# Side-chain changes at the interface between a minibinder and FapD

The target was the probable functional amyloid protease FapD from Pseudomonas aeruginosa.

Target sequence: ATLGFPALPGGGLVYKQVQSIRERRFADLVEQKTDFSCGAAALATILEKAYGAPLDEQAVIQGMLAHADPEIVRTQGFSMLDMKRYVESMGMRARGYRIEAAQLEQLKIPAIVLMEIRGYKHFVVLQRTQGEYVYVGDPALGHKRYALTEFAKGWNGIVFAVIGQGYDRGNPLLTPPEPLTARNRLDRFKPVRDAELMEFGFIQSDFF

Starting minibinder, 69 residues: NSMSPAERLSLTRFLARILRGLFNLYGVSPRSPAARRLIRLLRRAARGSERAMRQFDRAFKRFVKRLKQ

Predicted starting complex, target first:
Amino acid sequence: ATLGFPALPGGGLVYKQVQSIRERRFADLVEQKTDFSCGAAALATILEKAYGAPLDEQAVIQGMLAHADPEIVRTQGFSMLDMKRYVESMGMRARGYRIEAAQLEQLKIPAIVLMEIRGYKHFVVLQRTQGEYVYVGDPALGHKRYALTEFAKGWNGIVFAVIGQGYDRGNPLLTPPEPLTARNRLDRFKPVRDAELMEFGFIQSDFF
Amino acid sequence: NSMSPAERLSLTRFLARILRGLFNLYGVSPRSPAARRLIRLLRRAARGSERAMRQFDRAFKRFVKRLKQ
């Protein structure tokens, strides 16, 4: 008989653990650990979630280094070519495709794109385009949604696709969560978001 | 070209990840004299020493050349 509350086997299912805002913001995404590792984090996300490869950011960095000039990486970071060489060394195919914004909705796999917002260029996972919105998994900012017109302003028209055996057609990157919106109170006050709080308070202690 | 402290920290953390990858790839002990020197210079650069950063850049170039041999 069910007695008390909660009554189910595995009682934790009834308690419903409150996932932190940061955990929801980065669900299914590899978060970048430095300003210069967004490409490695974006690629790790695809390899892990779409291909089941248990690779983190550091493993991808190491893998790309095997096929890159470390001095160029030291001075300029990793490039799309570095990502391509690494993916190909794993027996998969990788290629940049030039496409128009109107064609994005036809893309049925997650891909990597380079975005520029306010002069900041960085790699993100393009997860889904639906209607006038583009859903991205940003290694620095988490799940984001952009109006297609805003996305197109900062995008060079290239999608970087990884294609290979073992692709999971049901992978969670294809069903991104709606981006977290501040609760009505938080939106009304225009508060610093949890990720931004980490940058100002808690992240500062980690970086200095 | 001077960088802000935050930019310097982010860059030096990235360079540390690059070193870790290279040490693992090429079987270089982080305790070896060359590795310890690179790590020490990078720590000093992270604290703001521009001289240590320049010394790191030179030491890194030499280290990479030796890996290609």

The site on FapD comprised a helical stretch from E57 to R74 and loops bearing K33 to S37, G77 and F78. It combined hydrophobic residues, including F36, L65, V73 and F78, with polar and charged neighbours. Binder helix 1 lay across this surface, while helix 3 met target P70, E71 and R74.

All structures and outcomes were computed rather than measured, with each effect judged from the predicted interface. Each candidate was made from, and compared with, the best design at that point, called the parent sequence.

## 1. L11M/L22W

In binder helix 1, L11 grazed target F36, and L22 rested against target L65 and P70. The candidate ranked far worse and was discarded. It could not be placed reliably on FapD. Tryptophan may have been too bulky for the space leucine occupied, but neither mutation was tested alone.

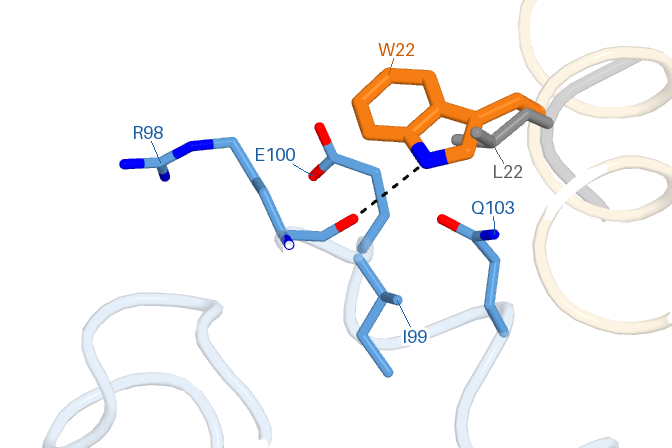
L22W near target R98, I99, E100 and Q103, with the parent overlaid on the new pose (old side chain gray, new orange, target residues blue). Only one of the repeated predictions is pictured each time, with dashes for its possible hydrogen bonds; the text goes by what most predictions agree on, which may be fewer bonds.

## 2. R20E

Binder R20, also in helix 1, lay against target Q58. Computed binding went up sharply with this charge reversal, and the candidate became the parent sequence. Glutamate met the same residue and formed no salt bridge, so the contacts did not explain the gain. Longer-range electrostatics may have contributed.

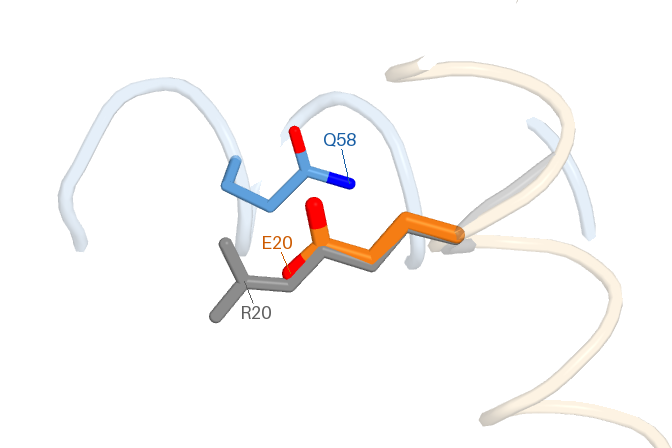
R20E beside target Q58.

## 3. K61R

In helix 3, binder K61 touched target E71 and sat near the like charge of target R74. The ranking was essentially unchanged, and lysine was retained. Arginine formed a salt bridge with E71 but remained close to R74, where repulsion may have limited any benefit.

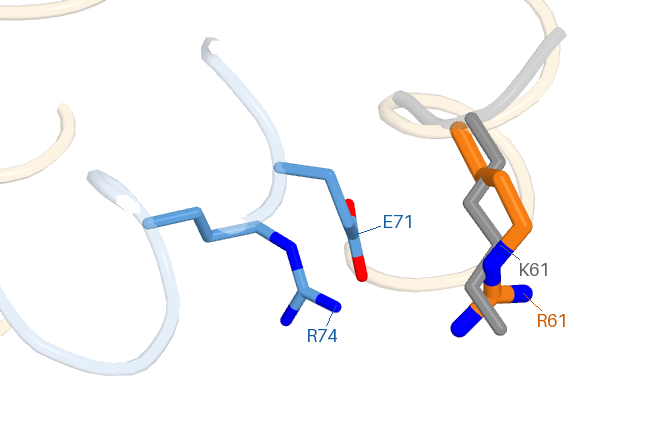
K61R with target E71 and R74.

## 4. G21A/R31Q

Binder G21, in helix 1, only brushed target Q58, Q62 and L65, while R31, in a binder loop, had no persistent target contact. The candidate was predicted to bind better, and both mutations were carried forward. A21 settled against target Q62, binder R17 fitted more closely against Q58, and Q31 stayed off the interface. Alanine plausibly filled a small gap and stabilized the helix, although its effect was not isolated.

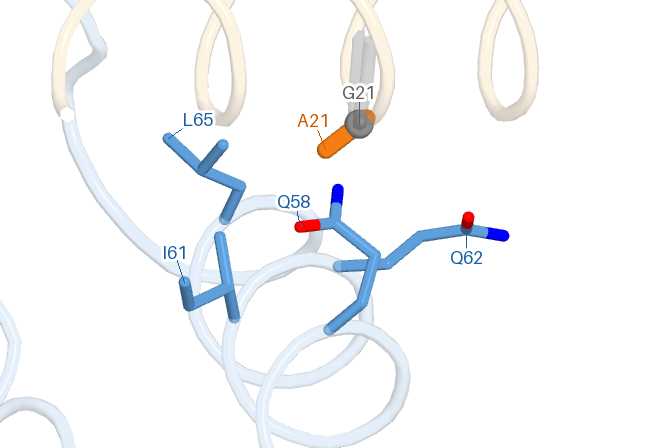
G21A among target Q58, I61, Q62 and L65.

## 5. F14N/K61N

The ring of binder F14 reached from helix 1 to target T34, F36, S37, V73, G77 and F78, and binder K61 adjoined target E71. Computed binding went down steeply, and the pair was dropped. N14 hydrogen-bonded to the target D35 backbone but kept only F36 among the ring's partners, while N61 hardly reached FapD. Lost aromatic burial was the likeliest cause, since a small amide cannot cover that surface, though K61N may have contributed.

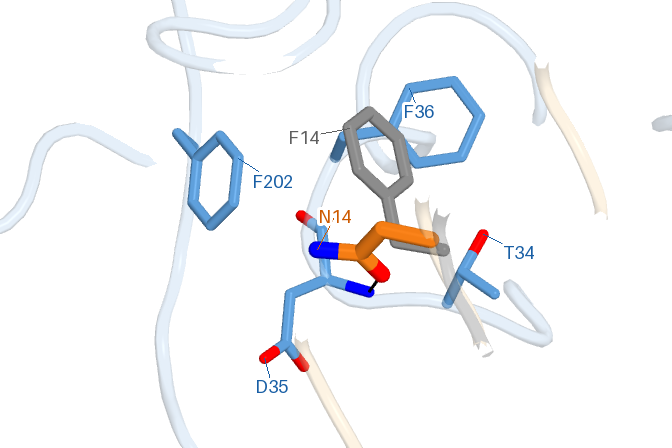
F14N near target T34, D35, F36 and F202, with the parent overlaid on the new pose.

## 6. L25Y

Further along helix 1, binder L25 nestled against target Q62, L65 and A66. The candidate was predicted to bind far worse, so leucine stayed. Tyrosine retained only A66, and binder S10 lost part of its hold on target D35. The larger, rigid ring probably fitted poorly and displaced the helix.

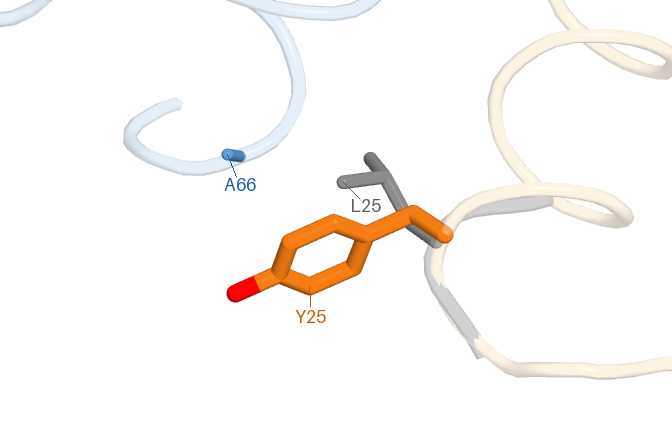
L25Y beside target A66, with the parent overlaid on the new pose.

## 7. S10Q

Binder S10, early in helix 1, hydrogen-bonded to the backbone and side chain of target D35. Computed binding held about level, and the mutation was not kept. Glutamine preserved the backbone bond and reached target F36 but lost the side-chain bond, apparently an even exchange.

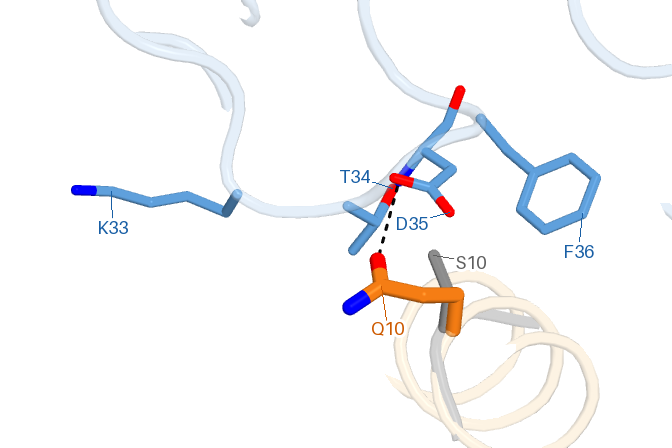
S10Q with target K33, T34, D35 and F36.

## 8. S10D/L67I

Binder S10 engaged target D35, whereas L67, in binder helix 3, made no lasting contact with FapD. This candidate ranked better and became the parent sequence. D10 kept the bond to the D35 backbone and added contact with target T34, while I67 remained outside the interface. A closer fit to the loop may have outweighed repulsion between the aspartates, but the gain could not be assigned to either mutation.

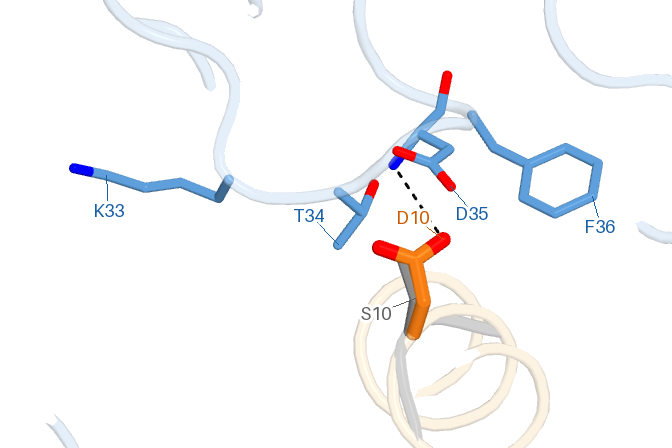
S10D near target K33 to F36, with the parent overlaid on the new pose.

## 9. R17H/V64L

From helix 1, binder R17 formed a salt bridge with target E57, hydrogen-bonded to Q58 and leaned on K33. In helix 3, binder V64 touched target P70. The candidate ranked worse and was set aside. H17 held Q58 but lost E57 and K33, and L64 extended its contact to target E71. Either histidine's shorter reach or crowding by leucine could have been responsible.

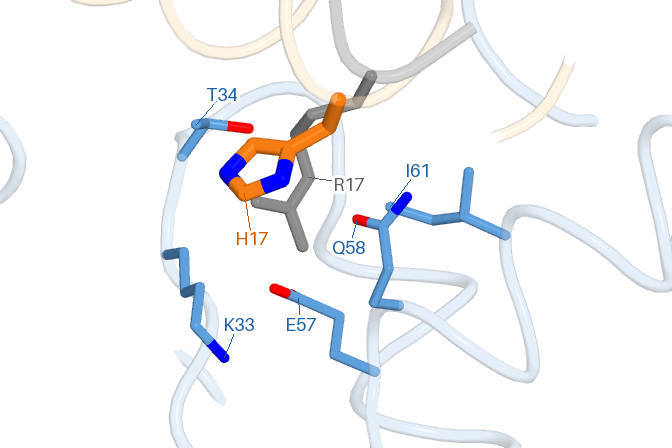
R17H among target K33, T34, E57, Q58 and I61.

## 10. N24H/V64K

Binder N24, in helix 1, hydrogen-bonded to target Q62, and binder V64 covered target P70. Computed binding went down markedly, and neither mutation was retained. No dependable pose emerged, leaving the cause uncertain. Histidine may have disrupted the hydrogen bond, or charged lysine may have suited the nonpolar proline ring poorly.

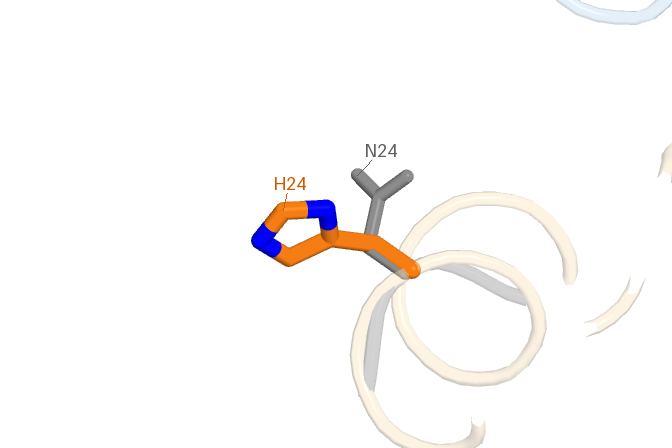
N24H with the parent overlaid on the new pose and no target residue near enough to draw.

## 11. R17L

Binder R17 spanned target K33, E57 and Q58. With leucine in its place, the candidate ranked about the same, and the parent sequence stood. L17 lost the salt bridge but lay against target K33, Q58 and I61, keeping its backbone hydrogen bond to Q58. Nonpolar contact seemed able to replace the charge pair, although binder N1 also gained contacts with target D206 and F207.

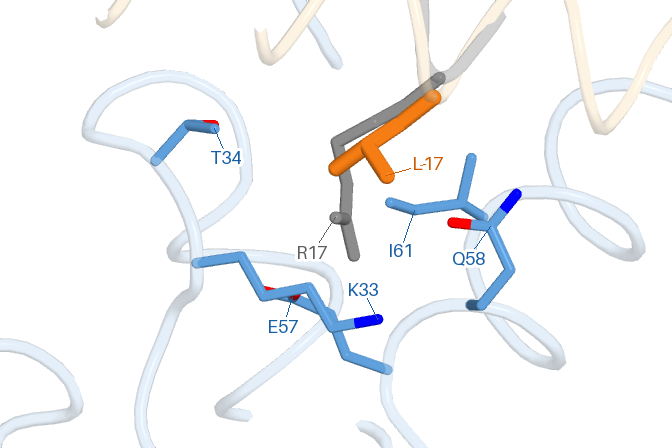
R17L among target K33, T34, E57, Q58 and I61.

## 12. D10S/E20Q

Binder D10 sat against target T34 and D35, and binder E20 against target Q58. The candidate was predicted to bind worse, so both acids remained. S10 regained the bond to the D35 side chain but lost T34, and Q20 scarcely reached Q58. Weaker contact or lost negative charge at either position could account for the decline.

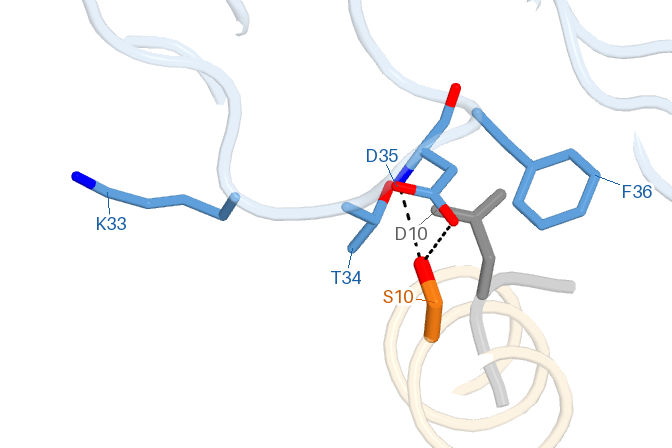
D10S with target K33, T34, D35 and F36.

## 13. D10N/R17M

Binder D10 lay near the like charge of target D35, while binder R17 paired with target E57. Computed binding hardly moved, and the candidate was not adopted. N10 kept target T34 and added a bond to the D35 side chain. M17 lay along target K33, E57 and I61 without a salt bridge. Both mutations appeared tolerable, though opposing effects could have cancelled.

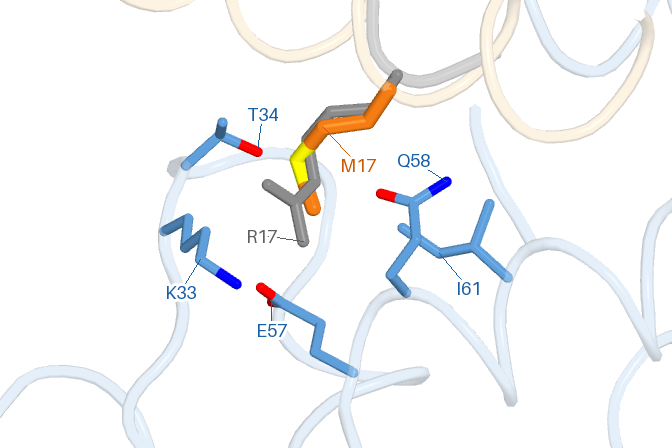
R17M among target K33, T34, E57, Q58 and I61.

## 14. L11Y/K61Y

In the parent sequence, L11 rested on target F36 and K61 on target E71. The candidate ranked about level and was not carried forward. Both tyrosines kept those partners. Y11 also reached target Q204 and hydrogen-bonded to the target R74 backbone, while the Y61 backbone bonded to E71. These positions apparently had room for rings, but the added contacts brought no predicted advantage.

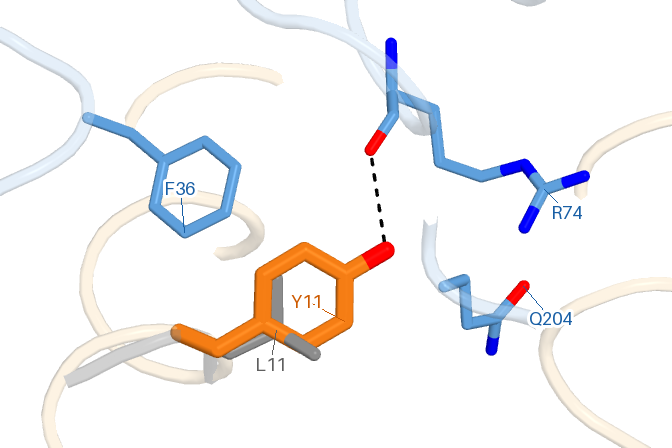
L11Y near target F36, R74 and Q204, with the parent overlaid on the new pose.

## 15. D10N/E20T

Binder D10 contacted target T34 and D35, and binder E20 contacted target Q58. Computed binding went down slightly, leaving the parent sequence in place. N10 again hydrogen-bonded to D35, whereas T20 made only glancing contact with Q58. Because D10N appeared tolerable in candidate 13, the shorter, less helix-favoring threonine was the more likely cause, though this was not isolated.

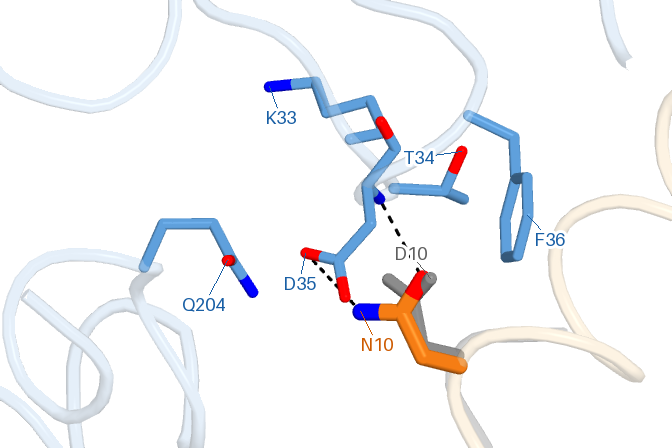
D10N with target K33 to F36 and Q204.

## 16. R17M/K61R

Binder R17 engaged target K33, E57 and Q58, and binder K61 touched target E71. The candidate was predicted to bind about as well as the parent sequence, which was retained. M17 lost the E57 salt bridge but added target I61, while R61 formed a salt bridge with E71. This agreed with the earlier tolerance of both mutations.

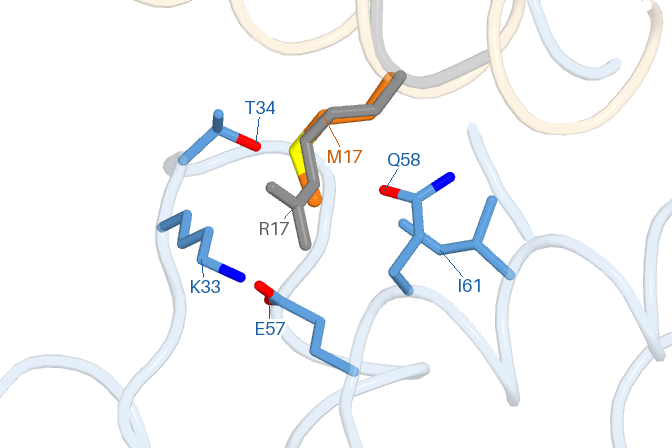
R17M beside target K33, T34, E57, Q58 and I61.

## The resulting design and the preferences of FapD

The best design was candidate 8, which carried S10D/R20E/G21A/R31Q/L67I. It ranked far better than the starting minibinder, and its interface was predicted with confidence.

Final sequence: NSMSPAERLDLTRFLARILEALFNLYGVSPQSPAARRLIRLLRRAARGSERAMRQFDRAFKRFVKRIKQ

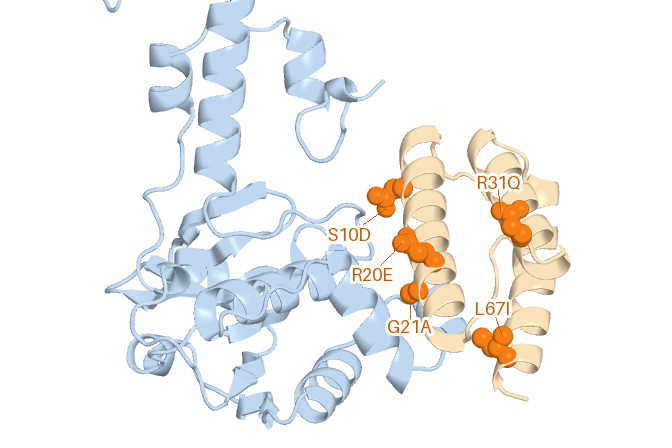
The final complex, with FapD pale blue, the binder pale orange and side chains that differ from the start as orange spheres.

The predictions favored a hydrophobic face on binder helix 1: aromatic F14 against target F36, V73 and F78, and aliphatic I18, L22 and L25 around target L65. Helix 3 supported it with F60 and V64 on target P70 and a salt bridge from D57 to target R74. Binder I18, D57 and F60 were never varied, so their roles rested on contacts alone.

Around this face, the clearest predicted preference was for glutamate over arginine at binder position 20. Alanine at 21 and aspartate at 10 were also favored, each alongside another mutation. Position 17 accepted arginine, leucine or methionine, suggesting that aliphatic reach mattered more than charge, and positions 11 and 61 tolerated larger residues.

The predictions argued directly against tyrosine at binder position 25. On the less certain evidence of paired mutations, they also favored avoiding a small polar residue at 14, tryptophan at 22, histidine at 17 or 24, loss of the acid at 20, and a larger or charged residue at 64.